# A nanobody against a DUF2555 domain-containing protein

The target, a DUF2555 domain-containing protein from Oscillatoriales: MGATTISTRDITSMTEADIEKLAIRLELDDYTDPFEGLNDWHLLRAIAFRRPELVEPYIYLLDLQPYDEG

The starting nanobody (VHH): QVQLQESGGGLVQAGSSLRLACAATGSTSSINAIGWYRQAPGKQRGMVAIILSTGGTGYADSVKGRFTISRDNAKNTVYLQMNSLKPEDTATYYCHARVYIYSGGYSGTYDYWGQGTQVTVSS

In silico complex, binder last:
């Protein structure tokens, strides 16, 4: 299982509203396809690395369900 | 460190409204997410609605447009306004809070649950 490729440009264009929607999706955890949940988790982690000020209120989501390819 | 007490459940006819309340006490400033789950007999407990510490809200597809979650920070109380109730909304409704603690060189996420309040919707 490989990691999702996330471009630097995609992360820098994300708004606070985009990140909040991402956090809501992770909290709801109502994914039909579990790989979509993995993609969302990796996206949040990538945002935390590049733009940590925007994800501070959501950092707990990275601790709850660490998605790992195995 | 967080205690949750639900109220507002009852028996109502289909099409009616109810408002649930969840009063939180203890370390309530630490709550990252608080909301409502429900469980009907023979079914798994499922998310209904959530409100994040940032104010963002989310809803299960089955309740969108009918249920609204809100928060009164002065009362440390979260509400679930349930409109257009259907028999399939019959369940025990549980308040749930998620708290992330980072202290003393360790971190952890804790889940707190209320005792539940019964909602029964008759046809």
């Amino acid at each position: 299982m490989g990691a999702t490729t996330i471009s630097t440009r995609d992360i820098t264009s994300m708004t606070e509203a985009d990140i909040e929607k991402l956090a809501i999706r992770l909290e709801l955890d109502d994914y039909t396809d579990p790989f979509e949940g993995l993609n969302d988790w990796h996206l949040l982690r990538a945002i935390a690395f590049r733009r940590p000020e925007l994800v501070e209120p959501y950092i707990y989501l990275l601790d709850l369900q660490p998605y790992d390819e195995g | 460190q967080v205690q949750l007490q639900e109220s507002g459940g009852g028996l109502v006819q289909a099409g009616s409204s109810l408002r649930l309340a969840c009063a939180a006490t203890g370390s309530t400033s630490s709550i990252n997410a608080i909301g409502w789950y429900r469980q009907a007999p023979g079914k798994q407990r499922g998310m209904v609605a959530i409100i994040l510490s940032t104010g963002g809200t989310g809803y299960a597809d089955s309740v969108k447009g009918r249920f609204t979650i809100s928060r009164d920070n002065a009362k440390n109380t979260v509400y679930l306004q349930m409109n257009s109730l259907k028999p399939e909304d019959t369940a025990t409704y549980y308040c749930h809070a998620r708290v992330y603690i980072y202290s003393g060189g360790y971190s952890g996420t804790y889940d707190y649950w209320g005792q539940g309040t019964q909602v029964t919707v008759s046809s």

Residues are numbered sequentially along each chain, without an antibody numbering scheme. The site combines target E20, I24, E27 and L28, on one helix, with loop residues P57 and Y58 and helical Y60, D63 and L64, giving a hydrophobic surface studded with acids. The nanobody's CDR2 lies against the first helix and the loop, while CDR1 and CDR3 meet Y60 and CDR3 extends to L64. All structures and outcomes here are computational, predicted from modelled interfaces rather than measured.

## CDR2 and CDR3 around the target loop

The first mutant changes T to N at position 54, in CDR2, and ranks lower than the starting design. The binder's threonine hydrogen-bonds to target E20 and Y58 and rests against P57 and Y58. With asparagine, no reliable pose emerges. Both residues are polar, so the trouble may be the amide's size or geometry.

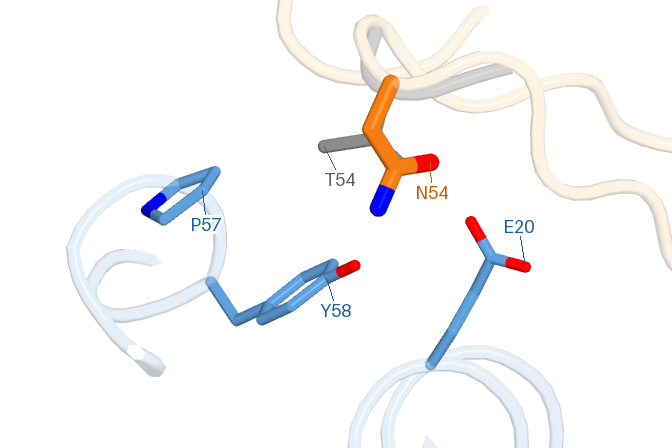
T to N at position 54, overlaid on the earlier pose, with the old side chain gray, the new one orange and target E20, P57 and Y58 blue. Each close-up shows one of several predicted models, with close polar atoms joined by dashes; the text counts only contacts that most of the models share.

With Y to R at position 102, in CDR3, predicted binding is improved. The tyrosine has no steady partner, whereas the arginine forms a salt bridge with target E56. Nearby, binder Y100 gains packing against target I59, and binder T109 hydrogen-bonds to target Y60 and D63. A positive charge plausibly suits this acidic surface and helps seat the loop. This mutant becomes the current lead.

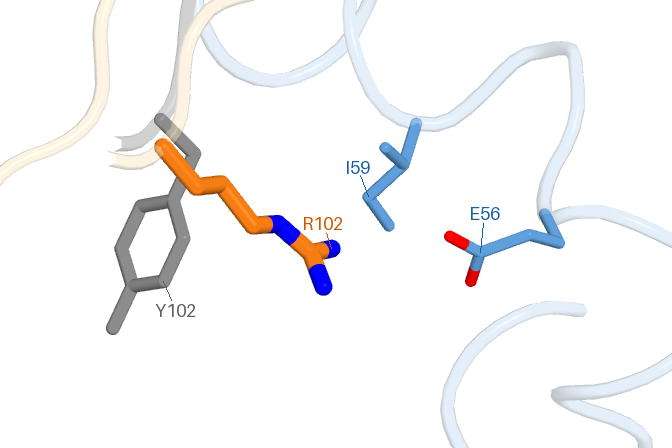
Y to R at position 102, with target E56 and I59.

Combining T to I at position 57, in CDR2, with R to T at position 98, in CDR3, ranks far lower than the current lead, and the mutant cannot be placed with confidence. Binder T57 only grazes target I24, but binder R98 pairs with the charge of target E27 and lies against Y60 and L64. Threonine has neither that charge nor that reach, so losing R98 is the likelier cause, although neither edit is tested alone.

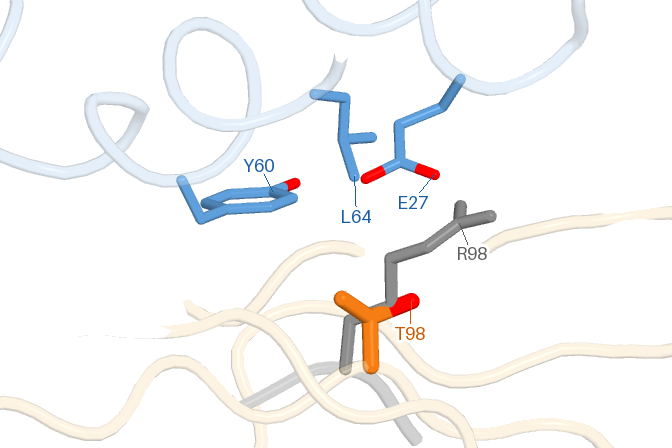
R to T at position 98, with target E27, Y60 and L64.

Two CDR2 edits, T to G at position 54 and G to A at position 56, together rank higher. Both positions give up hydrogen bonds to target E20, and both now bond to target Y58 through their backbones. The new alanine also nestles against target E20, I24 and Y58. Binder L52 gains contact with target A23 and E27, and binder A33 with E27, while binder R98 loses its packing on target Y60 and L64, and binder Y100 on I59. Removing one side chain and adding a methyl nearby seems to let CDR2 settle closer. Both edits are carried forward.

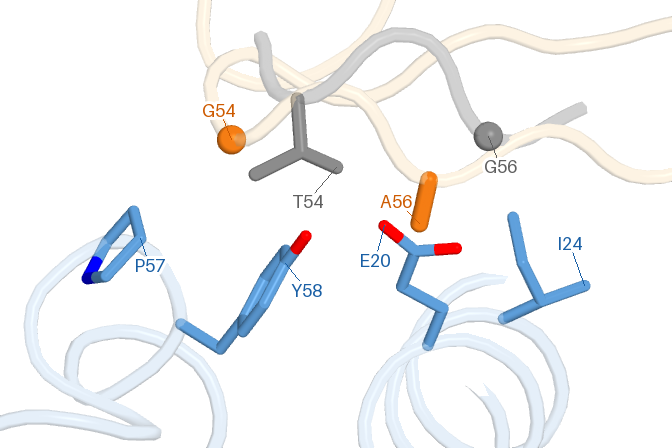
T to G at position 54 and G to A at position 56, with target E20, I24, P57 and Y58.

## CDR1 and the CDR2 strand

Predicted binding is greatly reduced by N to R at position 32, in CDR1, together with G to F at position 54. The arginine keeps the asparagine's contact with target Y60 and adds hydrogen bonds to the backbone of E56 and P57, while the phenylalanine leans on target P57. But the pose shifts. Binder positions 54 and 56 lose their backbone bonds to target Y58, and binder A33 and L52 leave target E27, though binder R98 regains packing. Added bulk may pry CDR2 from its seat, with either edit or both responsible.

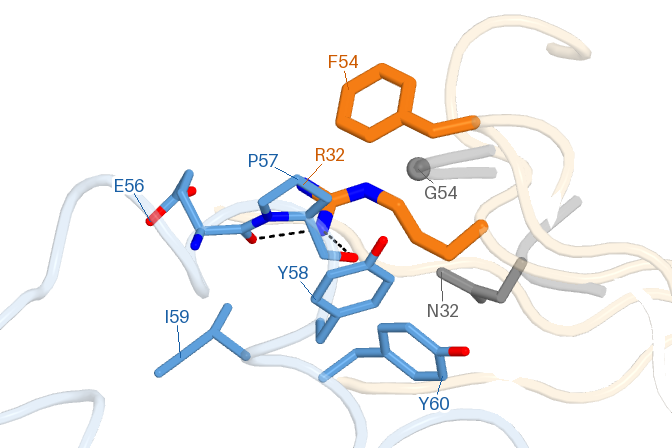
N to R at position 32 and G to F at position 54, with target residues E56 through Y60.

The mutant with I to F at position 50 and G to L at position 58, both in CDR2, ranks well below the current lead. Binder I50 sits against target L28, and binder G58 brushes target I24. Larger hydrophobic residues look like reasonable partners for these, yet no dependable pose results, perhaps because one or both lack room against the helix.

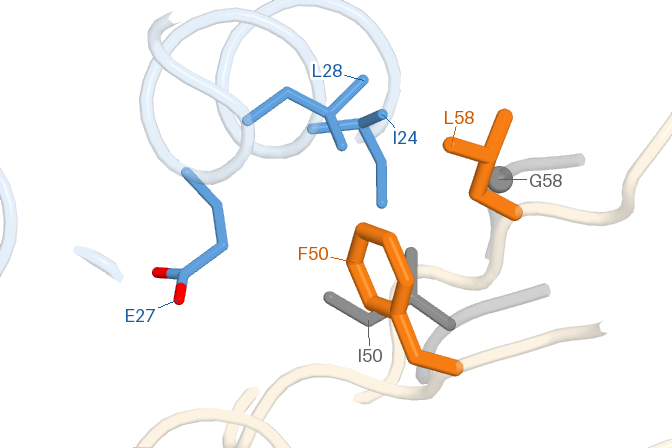
I to F at position 50 and G to L at position 58, with target I24, E27 and L28.

Changing L to Q at position 52, in CDR2, and Y to R at position 100, in CDR3, sharply reduces predicted binding and leaves the pose uncertain. Binder L52 fits among target A23, I24, E27 and Y58, and binder Y100 covers target Y60, D63 and L64. Both packing side chains become flexible and polar, probably a poor match for these largely nonpolar patches, but their effects cannot be separated.

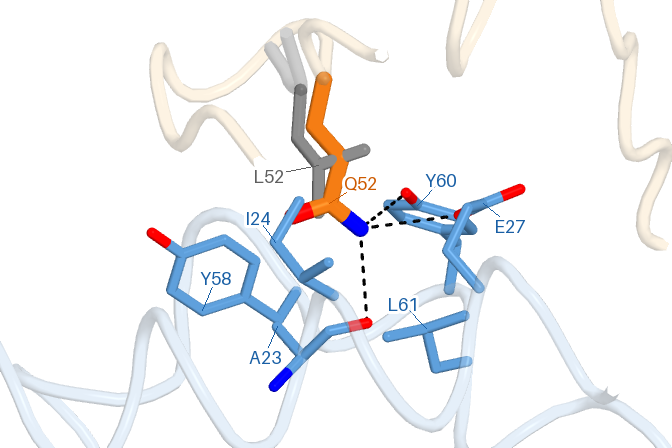
L to Q at position 52, with target A23, I24, E27, Y58 and Y60.

## The surface around target E27 and Y60

A mutant carrying Y to H at position 100 and T to Q at position 109, both in CDR3, ranks higher. Histidine keeps the tyrosine's packing on target Y60 and L64, lets go of D63, and now touches and hydrogen-bonds to E27. Glutamine only skims target L64, where the threonine rested. A compact ring that can both pack and bond to an acid is an appealing explanation, though the gain belongs to the pair. Both edits enter the current lead.

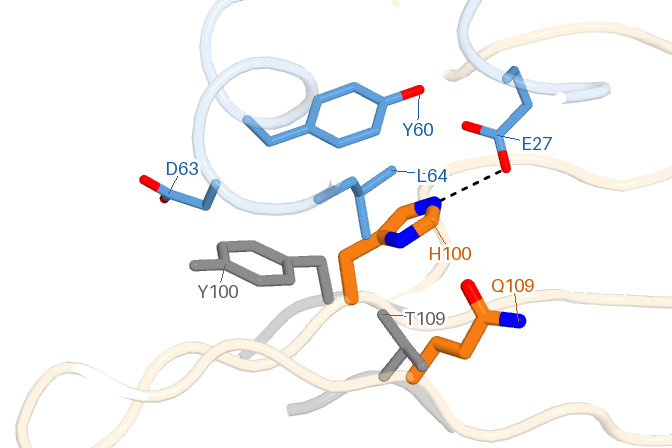
Y to H at position 100 and T to Q at position 109, with target E27, Y60, D63 and L64.

For N to S at position 32, predicted binding is reduced. Either CDR1 residue lies against target Y60 and hydrogen-bonds to it through the binder's backbone, so the contacts do not explain the drop.

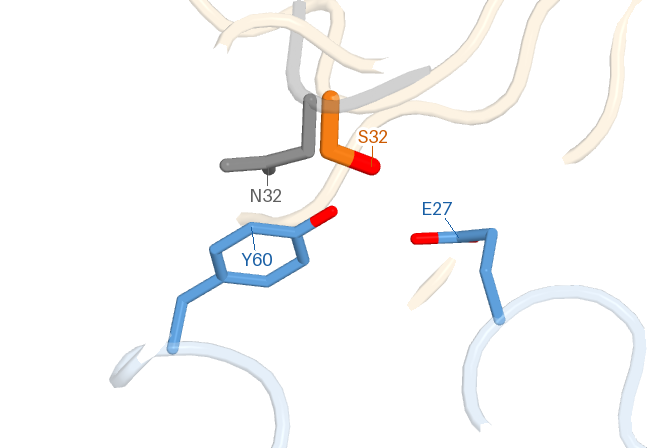
N to S at position 32, with target E27 and Y60.

On its own, L to P at position 52 ranks far lower, and no convincing pose is found. Proline lacks the leucine's reach into the patch formed by target A23, I24, E27 and Y58. It also removes a backbone NH and may distort CDR2, so being nonpolar appears insufficient here.

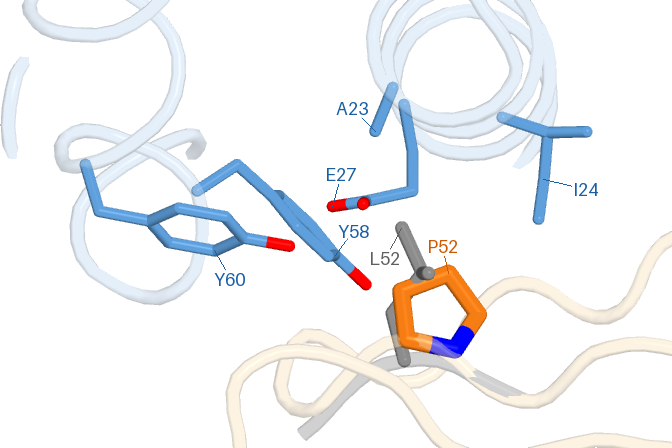
L to P at position 52, overlaid on the earlier pose, with target A23, I24, E27, Y58 and Y60.

## The CDR3 rim, outer CDR1 and the CDR2 core

With S to Y at position 107, in CDR3, predicted binding is essentially unchanged. Tyrosine retains the serine's hydrogen bond to the backbone of target D63 and adds packing on D63 and L64, while binder I50 picks up target I24. Extra contact at this edge may be too exposed to matter much, and the current lead keeps its serine.

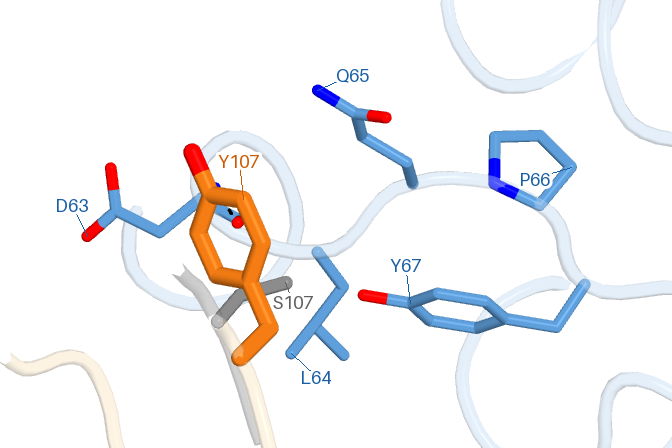
S to Y at position 107, with target residues D63 through Y67.

The edit T to I at position 28, in CDR1, ranks about level with the current lead. Neither side chain steadily touches the target, so the added hydrophobic surface has no evident partner.

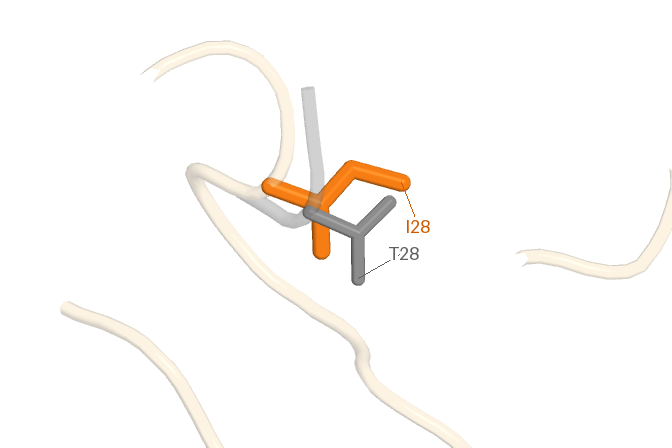
T to I at position 28, with no target residue close enough to draw.

Putting T to I at position 28 together with S to Y at position 107 also leaves the ranking about where it was. The isoleucine stays clear of the target. The tyrosine lies on target D63 and L64, this time without the hydrogen bond, and binder I50 again reaches target I24. Neither edit is kept.

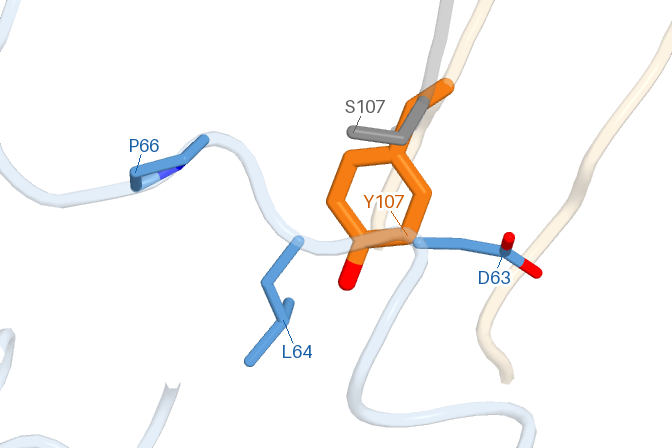
S to Y at position 107, with target D63, L64 and P66.

Predicted binding holds steady with S to N at position 30. This CDR1 position makes no lasting target contact with either residue, which fits its tolerance of a polar exchange.

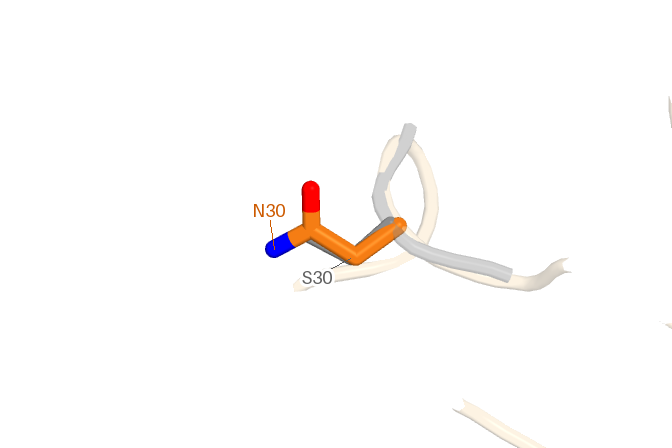
S to N at position 30, with no target residue near enough to show.

Pairing S to Y at position 107 with G to A at position 108, in CDR3, gives much the same rank as the current lead. The tyrosine touches only target L64, without the serine's bond to D63, and the alanine loses the glycine's faint contact with L64. The bond to D63 therefore looks dispensable, and the current lead stands.

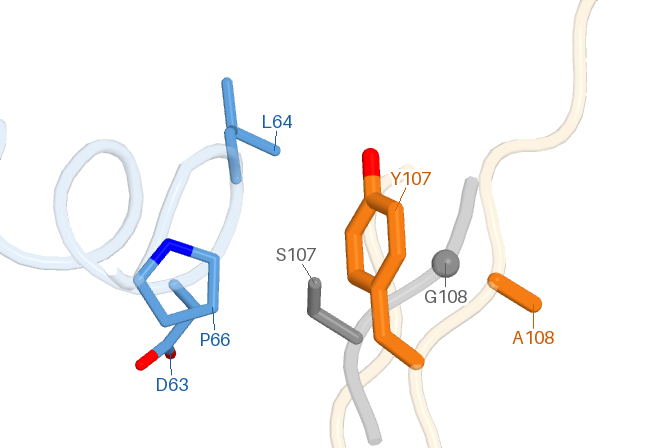
S to Y at position 107 and G to A at position 108, with target D63, L64 and P66.

With L to G at position 52, predicted binding is greatly reduced. The leucine's packing against target A23, I24, E27 and Y58 gives way to glancing contact with E20 and I24, and the nanobody adopts a different pose. Since both glycine and proline cost heavily on their own, the leucine side chain probably anchors CDR2.

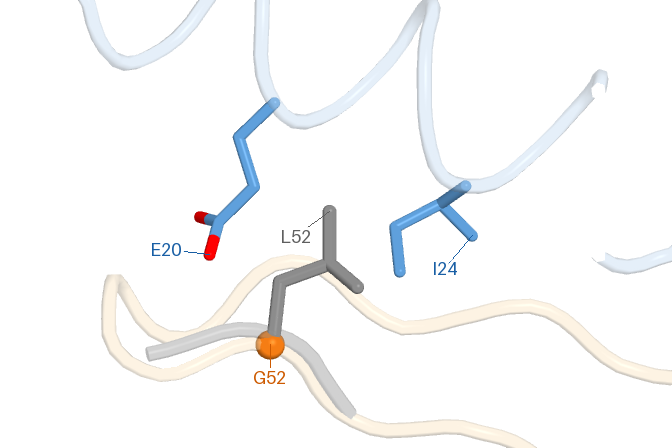
L to G at position 52, with the earlier binder overlaid on the new pose beside target E20 and I24.

## What this target wants from a binder

The best design overall carries G54, A56, H100, R102 and Q109. It ranks far higher than the starting nanobody, and its predicted interface is moderately confident.

Its sequence: QVQLQESGGGLVQAGSSLRLACAATGSTSSINAIGWYRQAPGKQRGMVAIILSGGATGYADSVKGRFTISRDNAKNTVYLQMNSLKPEDTATYYCHARVHIRSGGYSGQYDYWGQGTQVTVSS

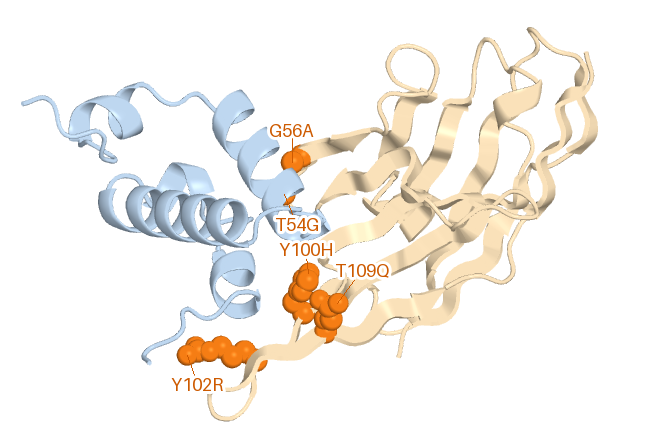
The whole final complex, with the target pale blue, the binder pale orange and side chains that differ from the start as orange spheres.

The predictions favor a closely fitted CDR2. Binder L52 supplies a branched hydrophobic side chain among target A23, I24, E27 and Y58. The small pair G54 and A56 brings the binder's backbone within bonding distance of target Y58, and binder M47 and I50 cover target L28.

In CDR3, the predictions favor positive charges and hydrogen-bond donors facing the acids. Binder R98 forms a salt bridge with target E27, and binder H100, introduced along with Q109, bonds to the same acid while packing on target Y60 and L64. Binder R102 first pairs with target E56 but ends up on D63, suggesting that its charge matters more than its exact partner. In CDR1, asparagine is preferred to serine at position 32, against target Y60.

The edits to avoid, by these predictions, are shortening L52 and placing asparagine at binder position 54. Removing R98, making position 52 polar, placing arginine at 100 and adding bulk at 32, 50, 54 or 58 are also suspect, though each is seen only in a paired edit. The substitutions tried at binder positions 28, 30, 107 and 108 make little predicted difference, even when they add contact.